# Mutational analysis of a nanobody designed against a hemerythrin-like protein

The target was a hemerythrin-like domain-containing protein from unclassified Elusimicrobiota.

Target sequence: MSMQKLSWDQSYSVGVAELDSHHQELFKLLNHFLDLAGKDYKSEVVTEALTKMTQYACLHLDREEELLREHGYPNFAGHKEQHARYKAKTVELCMGLMAGKSDTPAEIGSFLRDWWNGHVLKNDMEYKSFLNEKGVR

Starting nanobody, numbered sequentially rather than by an antibody scheme: QVQLVESGGGLVQAGGSLRLSCGASGTISSFFYMGWYRQASGKQRELVASIVAAGLLHYADSVKGRFTISRDNAKNTVYLQMNSLKPEDTAVYYCKAARLRGNRPIDYWGQGTQVTVSS

The predicted pose of the binder on its target:
Amino acid sequence: MSMQKLSWDQSYSVGVAELDSHHQELFKLLNHFLDLAGKDYKSEVVTEALTKMTQYACLHLDREEELLREHGYPNFAGHKEQHARYKAKTVELCMGLMAGKSDTPAEIGSFLRDWWNGHVLKNDMEYKSFLNEKGVR
Amino acid sequence: QVQLVESGGGLVQAGGSLRLSCGASGTISSFFYMGWYRQASGKQRELVASIVAAGLLHYADSVKGRFTISRDNAKNTVYLQMNSLKPEDTAVYYCKAARLRGNRPIDYWGQGTQVTVSS
């Protein structure tokens, strides 16, 4: 299936070195999951990869929200809501996986790839100039 | 072989609180899914709260803001803190742990603990 990976390059930079490094690691973890979800690997290997990515993602989202809140980002509530929707959809898909749906790993992979690509390139990019103006780089 | 044992149930007045515990004989951090379910007399078992992918929380609408699921990996225990209890919360509460083998869930269930909320 077309489980196209994400390759971080400078066009993904949100102007904050710490957050850029998180996004790079997230892309690596996501790509590992995509490899497993697109192949016939054992399910515990697939769910372990998903768990590691999800744990890292939650730590990153918490840190990102902390930075935005600390500096008074005007659209903090809207940005946090997008993170909440990501978490809610991830729960929905993971519960489907636990119900034994045969297509669920690939569906999860497609969601994660599209969500992270769009979120970083659009929504995270919106805070770039704001944080840089506050001296956060 | 994983065994789950619930405790903390009992009789409580409406508006009161209870904390349920689910102790595991195996390592709970290895489970993709941990959750609490409840079954009222004559009704189907329903999901109350869950932890998926070792960190994402989900709550049934009827318990949001009142119940909190958590886990302590060091004690191999999952908790359900139940506040502002209502008579409608009366049920047998079950702990579930799950992981996949192939495309099939392997589920472990506790024996259940009774929670009775009096008006």
């Amino acid at each position: 299936m077309s489980m196209q990976k994400l390759s971080w390059d400078q066009s993904y930079s949100v102007g904050v070195a710490e957050l850029d490094s998180h996004h790079q690691e997230l892309f690596k973890l996501l790509n590992h999951f995509l490899d497993l979800a697109g192949k016939d690997y054992k399910s515990e290997v697939v769910t372990e990869a998903l768990t590691k990515m999800t744990q890292y993602a939650c730590l990153h989202l918490d840190r990102e929200e902390e930075l935005l809140r600390e500096h008074g980002y005007p659209n903090f509530a809207g940005h946090k809501e997008q993170h909440a929707r990501y978490k809610a959809k991830t729960v929905e898909l993971c519960m489907g996986l636990m119900a034994g749906k045969s297509d669920t790993p690939a569906e999860i992979g497609s969601f994660l790839r599209d969500w992270w690509n769009g979120h970083v390139l659009k929504n995270d990019m919106e805070y770039k100039s704001f944080l840089n103006e506050k001296g956060v780089r | 072989q994983v065994q789950l044992v619930e405790s903390g149930g009992g009789l409580v007045q409406a508006g009161g609180s209870l904390r349920l515990s689910c102790g595991a004989s195996g390592t709970i951090s290895s489970f993709f899914y941990m959750g609490w379910y409840r079954q009222a007399s004559g009704k189907q078992r329903e999901l109350v709260a869950s932890i998926v992918a070792a960190g994402l929380l989900h709550y049934a609408d009827s318990v949001k803001g009142r119940f909190t699921i958590s886990r302590d990996n060091a004690k191999n225990t999952v908790y359900l803190q139940m506040n502002s209890l209502k008579p409608e919360d009366t049920a047998v509460y079950y702990c579930k742990a799950a992981r996949l083998r192939g495309n099939r869930p392997i589920d472990y269930w506790g024996q259940g603990t009774q929670v009775t909320v009096s008006s």

All structures and binding outcomes described here were predicted by computation, and none was measured.

## Round 1. Position 53

Serine in place of Ala53, in the binder's CDR2, sharply lowered the predicted affinity. The alanine had rested against target Thr54, whereas the variant could not be placed reliably on the target. Serine adds only a hydroxyl, which suggested a site with little tolerance for extra volume or polarity.

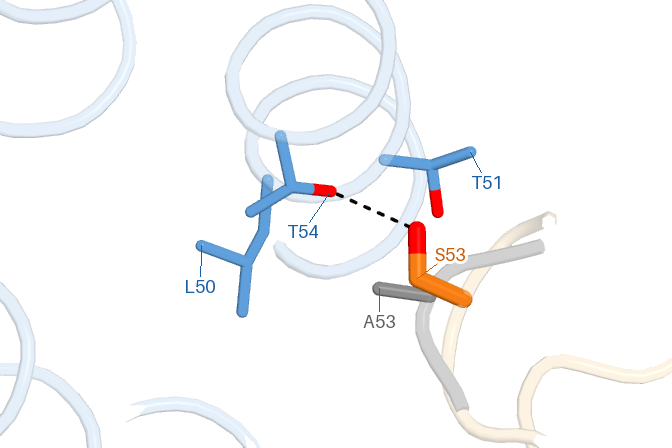
Serine (orange) in place of Ala53 (gray), with target Leu50, Thr51 and Thr54 (blue). Each close-up shows one of several predicted models, with close polar atoms joined by dashes; the text counts only contacts that most of the models share.

## Round 2. Positions 53, 57 and 98

The variant with proline in place of Ala53, isoleucine in place of Leu57 and valine in place of Ala98 fell far short of the running best, still the starting design, in predicted binding. No dependable complex emerged. Leu57 and Ala98 had only grazed target Val91 and Met98, respectively, so position 53 was the likeliest cause, although it was not isolated here.

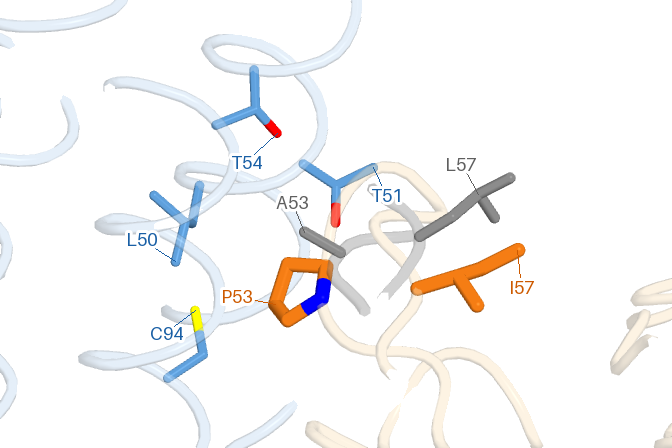
Proline in place of Ala53 and isoleucine in place of Leu57, with target Leu50, Thr51, Thr54 and Cys94.

## Round 3. Position 32

Relative to the running best, leucine in place of Phe32 greatly weakened the modelled association. This CDR1 ring had bridged target Thr47 and Leu50 on one helical stretch and Cys94 and Met98 on another. With leucine the binding mode became uncertain, implying that hydrophobicity without the ring's size and shape was insufficient.

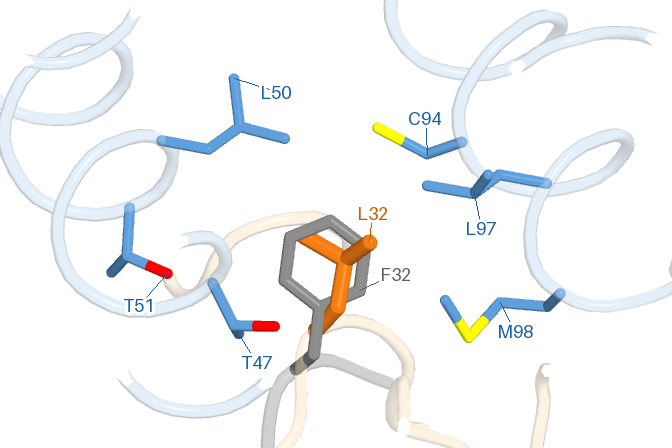
Leucine in place of Phe32, with target Thr47, Leu50, Cys94 and Met98.

## Round 4. Position 102

Once the binder acquired serine in place of Gly102, the complex was predicted to be much more stable. The contacts did not explain this. The CDR3 glycine had formed a backbone hydrogen bond to target Ser43, while the serine merely brushed target Lys42. Binder Leu100 and Pro105 also lost their packing on target Met98 and Ala99, respectively. Serine may have restricted the loop's flexibility. The variant became the running best.

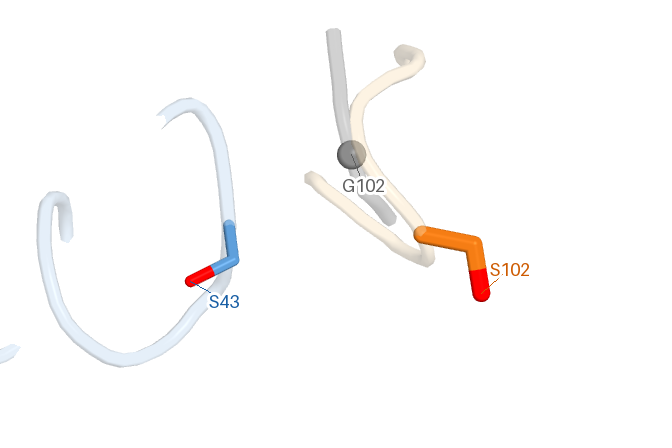
Serine in place of Gly102, with target Ser43.

## Round 5. Positions 33, 52, 58 and 103

Carrying valine in place of Tyr33, isoleucine in place of Val52, tyrosine in place of His58 and glycine in place of Asn103, the binder was predicted to bind better than the running best. Ile52 retained target Val91 and Cys94 and also reached Met95, while binder Leu100 regained target Met98. Tyr58 lay against target Val91 as the histidine had, Val33 remained peripheral, and Gly103 gave up the asparagine's packing on target Lys42. Better coverage of the hydrophobic methionines may have helped, but no single mutation could be credited. All four were carried forward.

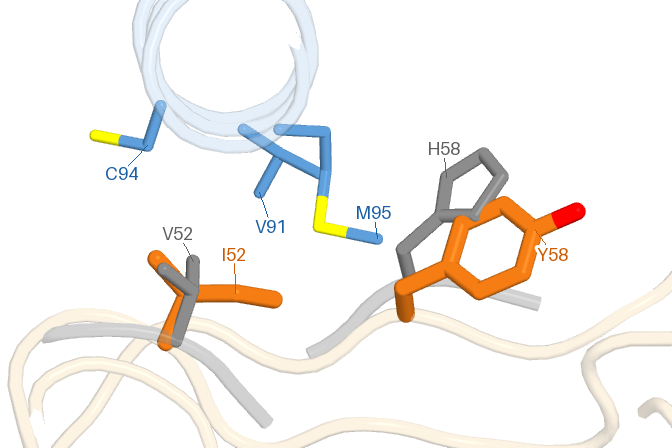
Isoleucine in place of Val52 and tyrosine in place of His58, with target Val91, Cys94 and Met95.

## Round 6. Positions 32, 50, 56 and 57

Together, glutamate in place of Phe32, tyrosine in place of both Ser50 and Leu56, and glutamine in place of Leu57 lowered the predicted affinity drastically. The variant had no well-defined placement. Ser50 and Leu57 had contributed little contact, but Leu56 had lain across target Thr54, Lys87, Thr90 and Val91. Burying a charge in the largely nonpolar site of Phe32 was probably costly, though the bulky tyrosines could also have interfered.

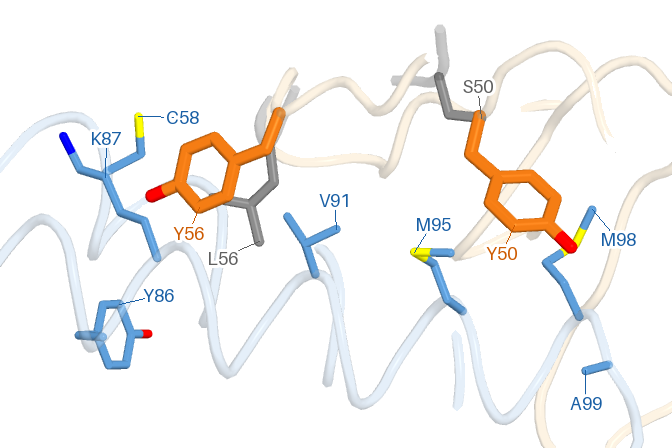
Tyrosine in place of both Leu56 and Ser50, with target Cys58, Lys87, Val91 and Met95.

## Round 7. Positions 33, 52, 56 and 58

The variant with isoleucine in place of both Val33 and Leu56, valine in place of Ile52 and asparagine in place of Tyr58 roughly paralleled the running best in predicted binding. Ile33 engaged target Met95 and Met98, while Val52 released Met95 and binder Leu100 lost target Leu97. Positions 56 and 58 kept their partners. Gains and losses may have cancelled, and the mutations were not retained.

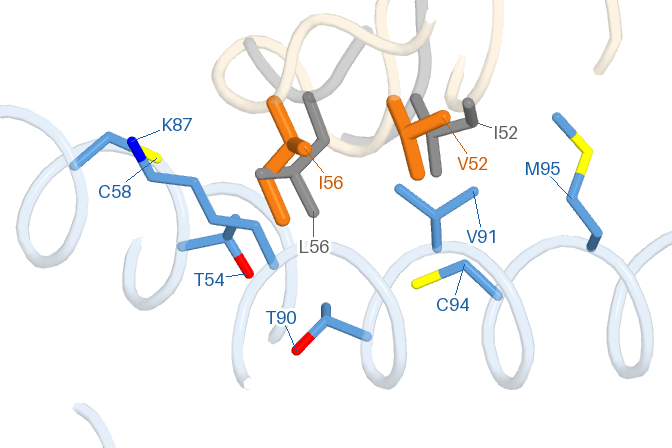
Isoleucine in place of Leu56 and valine in place of Ile52, with target Thr54, Lys87, Val91 and Met95.

## Round 8. Positions 52, 56 and 101

Compared with the running best, alanine in place of Ile52, valine in place of Leu56 and aspartate in place of Arg101 severely weakened the computed association. No trustworthy bound arrangement was found. Shortening both CDR2 side chains plausibly stripped hydrophobic packing from around target Val91. Arg101 had only skimmed target Ser43, but an effect of its charge reversal could not be excluded.

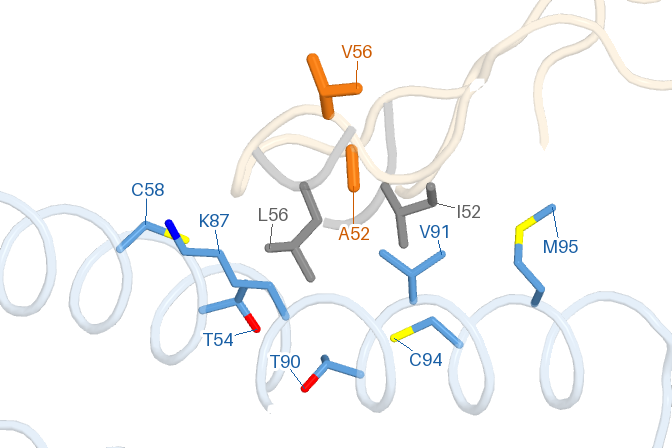
Valine in place of Leu56 and alanine in place of Ile52, overlaid on the earlier design's pose, with target Lys87, Val91, Cys94 and Met95.

## Round 9. Positions 32, 53 and 58

With tyrosine in place of Phe32, isoleucine in place of Ala53 and glycine in place of Tyr58, the complex was expected to be far less stable. Its geometry could not be established. The added hydroxyl at 32 and bulk at 53 may have crowded two positions already seen to be sensitive, while glycine removed a side chain that had covered target Val91.

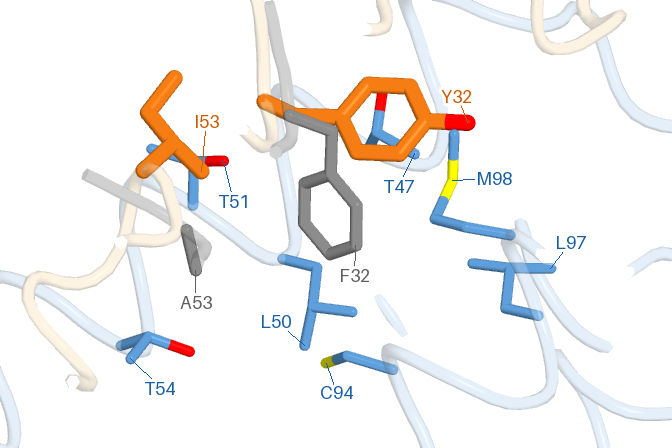
Tyrosine in place of Phe32 and isoleucine in place of Ala53, overlaid on the earlier design's pose, with target Thr47, Leu50, Thr54 and Cys94.

## Round 10. Positions 34, 57 and 100

Bearing threonine in place of Met34, proline in place of Leu57 and phenylalanine in place of Leu100, the binder was predicted to bind far better than the running best. In CDR3, Phe100 kept the leucine's contacts with target Ser43, Thr47, Leu97 and Met98 and added Lys42. Thr34 made no persistent contact, and Pro57 stayed at the fringe of target Val91.

Elsewhere, binder Val33 and Ser50 gained target Met95. Ala53 moved from target Thr54 to Thr51, Ala54 lost target Gln55, and Leu56 lost target Thr54. The broader ring may have fitted better between the target's loop and helices, and proline may have stiffened CDR2, but their effects were not separated. All three mutations entered the running best.

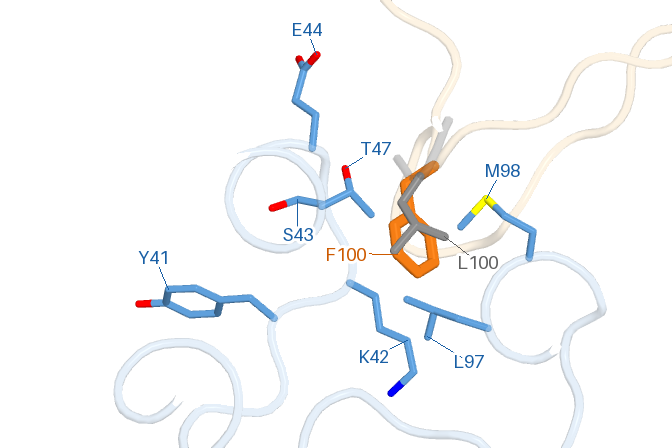
Phenylalanine in place of Leu100, with target Lys42, Ser43, Thr47, Leu97 and Met98.

## Round 11. Positions 54, 56, 58 and 103

Leucine in place of Ala54, phenylalanine in place of Leu56, threonine in place of Tyr58 and aspartate in place of Gly103 lowered the predicted affinity steeply. Ala54 had fitted against target Thr51 and Thr54, whereas Leu54 only grazed Gln55. Phe56 spread onto target Thr54, Ala57, Tyr86 and Thr90 but left Val91. Thr58 met target Val91 instead of Met95, and position 103 stayed marginal. The larger residues may have disturbed the seating of CDR2 despite the ring's wider reach.

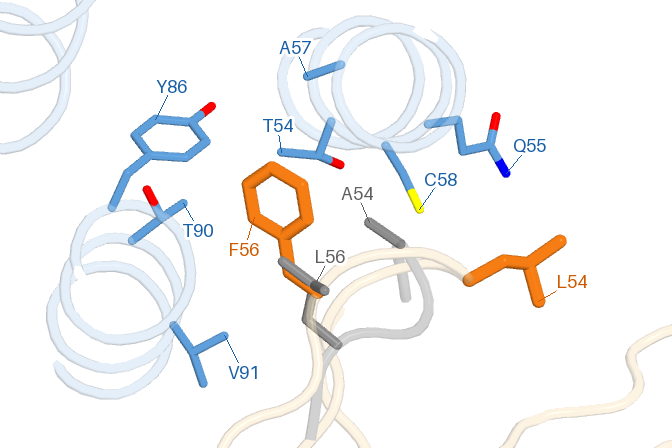
Phenylalanine in place of Leu56 and leucine in place of Ala54, with target Thr54, Gln55, Cys58 and Tyr86.

## Round 12. Position 58

The variant with valine in place of Tyr58 approximately matched the running best in modelled binding. Valine preserved the contact with target Met95 and added Val91, suggesting that this CDR2 position did not require an aromatic ring. Tyrosine was retained.

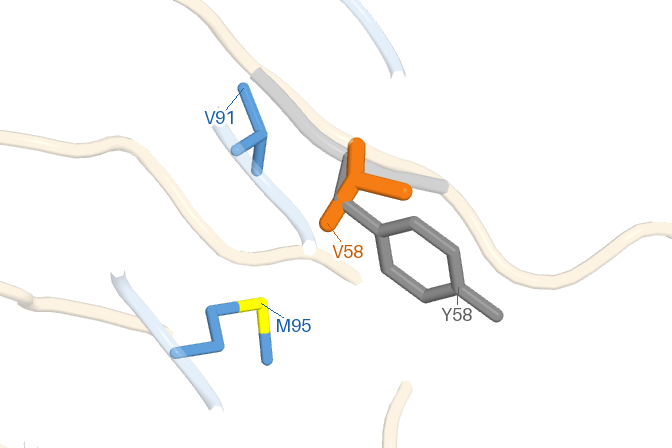
Valine in place of Tyr58, with target Val91 and Met95.

## Round 13. Positions 54, 99 and 105

Relative to the running best, proline in place of Ala54, lysine in place of Arg99 and arginine in place of Pro105 weakened the predicted association. Pro54 added target Gln55, and Arg105 reached target Ala99 and hydrogen-bonded to the backbone of Met98. Lys99 remained peripheral, while binder Ala98 lost its packing on target Met98. Introducing one proline and removing another may have altered the loops enough to outweigh the new contacts.

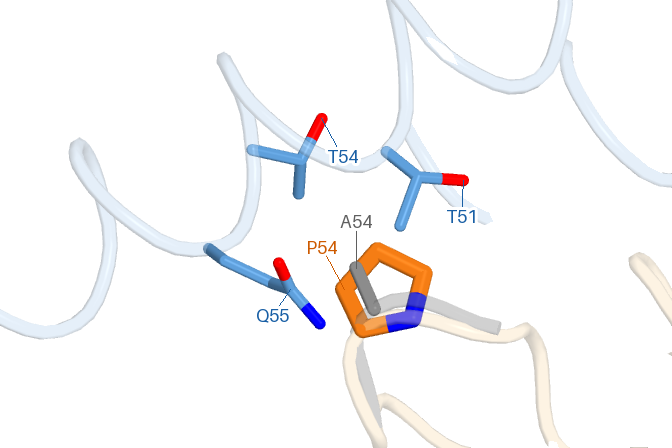
Proline in place of Ala54, with target Thr51, Thr54 and Gln55.

## Round 14. Position 50

When the binder acquired tryptophan in place of Ser50, the modelled complex became less stable. Both residues lay against target Met95, so the much larger indole found no new partner, and binder Ala98 lost its hold on target Met98. The added bulk in CDR2 may have disturbed neighbouring packing.

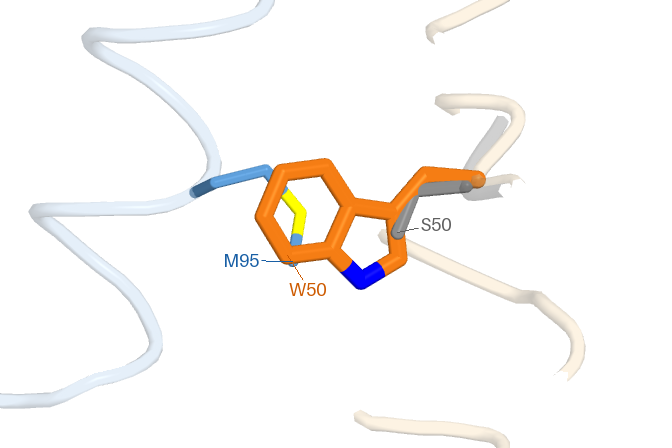
Tryptophan in place of Ser50, with target Met95.

## Round 15. Positions 56, 57 and 103

Carrying valine in place of Leu56, asparagine in place of Pro57 and alanine in place of Gly103, the binder was predicted to bind much worse than the running best. Val56 kept target Lys87 and Val91 but no longer reached Cys58, and positions 57 and 103 still made only glancing contacts. The binder shifted, with Val33 and Ser50 losing target Met95. A shorter side chain or a looser CDR2 backbone could have been responsible.

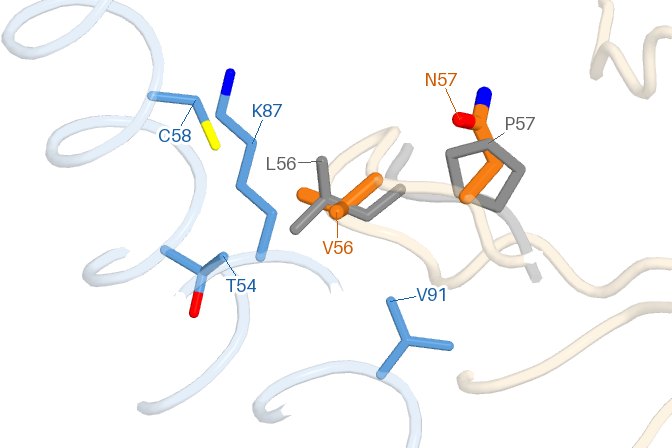
Valine in place of Leu56 and asparagine in place of Pro57, with target Cys58, Lys87 and Val91.

## Round 16. Position 54

Glutamine in place of Ala54 caused a large fall in predicted affinity. It kept target Thr51 and Thr54 and added Gln55, but the adjacent binder residue, Ala53, lost target Thr51. Like the leucine and proline variants, this one suggested that CDR2 approached the helix too closely to accommodate a larger residue here.

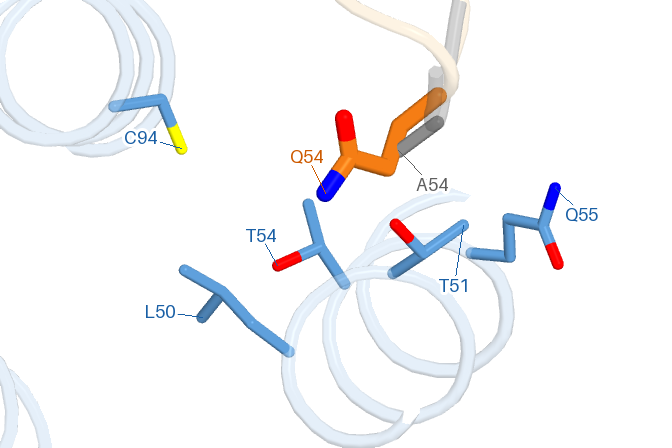
Glutamine in place of Ala54, with target Thr51, Thr54 and Gln55.

## Round 17. Position 58

Computed binding for the variant with arginine in place of Tyr58 was about level with that of the running best, which remained unchanged. Arginine kept target Met95 and added Val91, presumably through its aliphatic stem, with the charged tip free to face solvent.

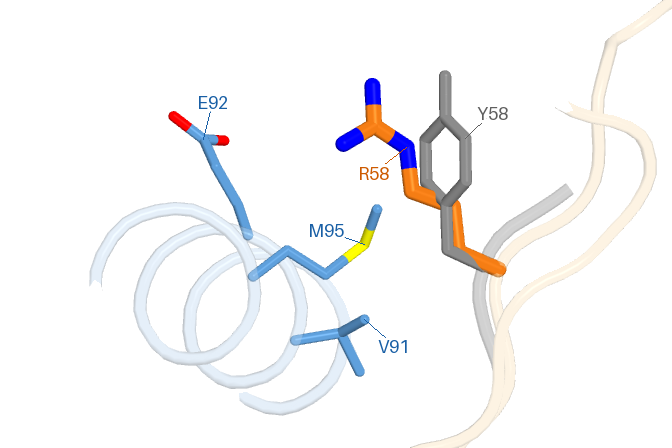
Arginine in place of Tyr58, with target Val91, Glu92 and Met95.

## Round 18. Positions 31, 33, 53 and 98

Against the running best, leucine in place of each of Phe31, Val33, Ala53 and Ala98 greatly weakened the predicted association. The variant's position on the target was unresolved. Phe31 had made no lasting contact, but Val33 and Ala98 had adjoined target Met98, and Ala53 target Thr51. Enlarging these small residues probably overfilled the interface, in keeping with the other substitutions at 53.

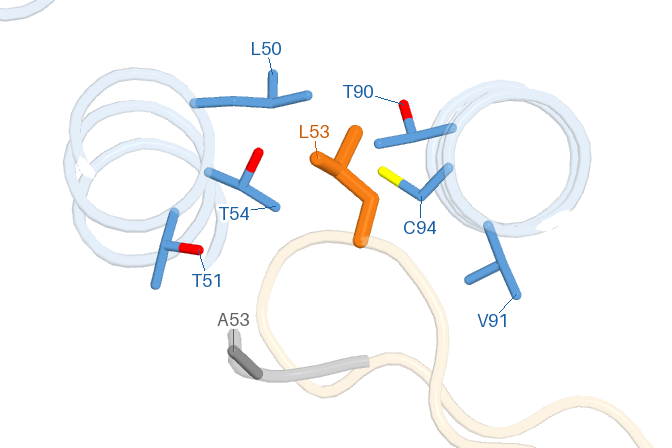
Leucine in place of Ala53, overlaid on the earlier design's pose, with target Leu50, Thr51, Thr54 and Cys94.

## The final design and the target's preferences

The best design overall came from round 10. Its interface was modelled with confidence, and its predicted binding far exceeded that of the starting nanobody. It had acquired Val33, Thr34, Ile52, Pro57, Tyr58, Phe100, Ser102 and Gly103.

Final sequence: QVQLVESGGGLVQAGGSLRLSCGASGTISSFFVTGWYRQASGKQRELVASIIAAGLPYYADSVKGRFTISRDNAKNTVYLQMNSLKPEDTAVYYCKAARFRSGRPIDYWGQGTQVTVSS

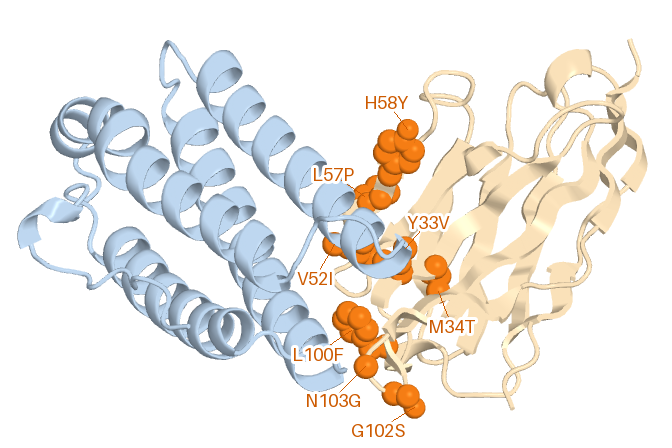
The final complex, with the target in pale blue, the binder in pale orange and the side chains that differ from the start as orange spheres.

The predictions favored a closely fitted, mainly hydrophobic interface. Binder Phe32 bridged target Thr47, Leu50, Cys94 and Met98, while Phe100 extended from target Leu97 and Met98 to the loop at Lys42 and Ser43. Aliphatic Ile52 and Leu56 covered the surface around target Val91, and compact residues at binder positions 33, 50, 98 and 105 met target Met95 or Met98. Alanine was preferred at binder positions 53 and 54, facing target Thr51 and Thr54. Ser102 was the only individually demonstrated gain, despite its slight contact, and the other retained mutations, including Phe100, were supported only in combination. Binder position 58 was permissive, accepting tyrosine, valine or arginine.

The predictions disfavored replacing Phe32, enlarging Ala53 or Ala54, and placing tryptophan at binder position 50. Less certainly, because other mutations accompanied them, they disfavored alanine at 52 and either valine or an aromatic ring at 56. Additional contacts alone did not ensure better predicted binding, which appeared to depend on matching each side chain to the space available.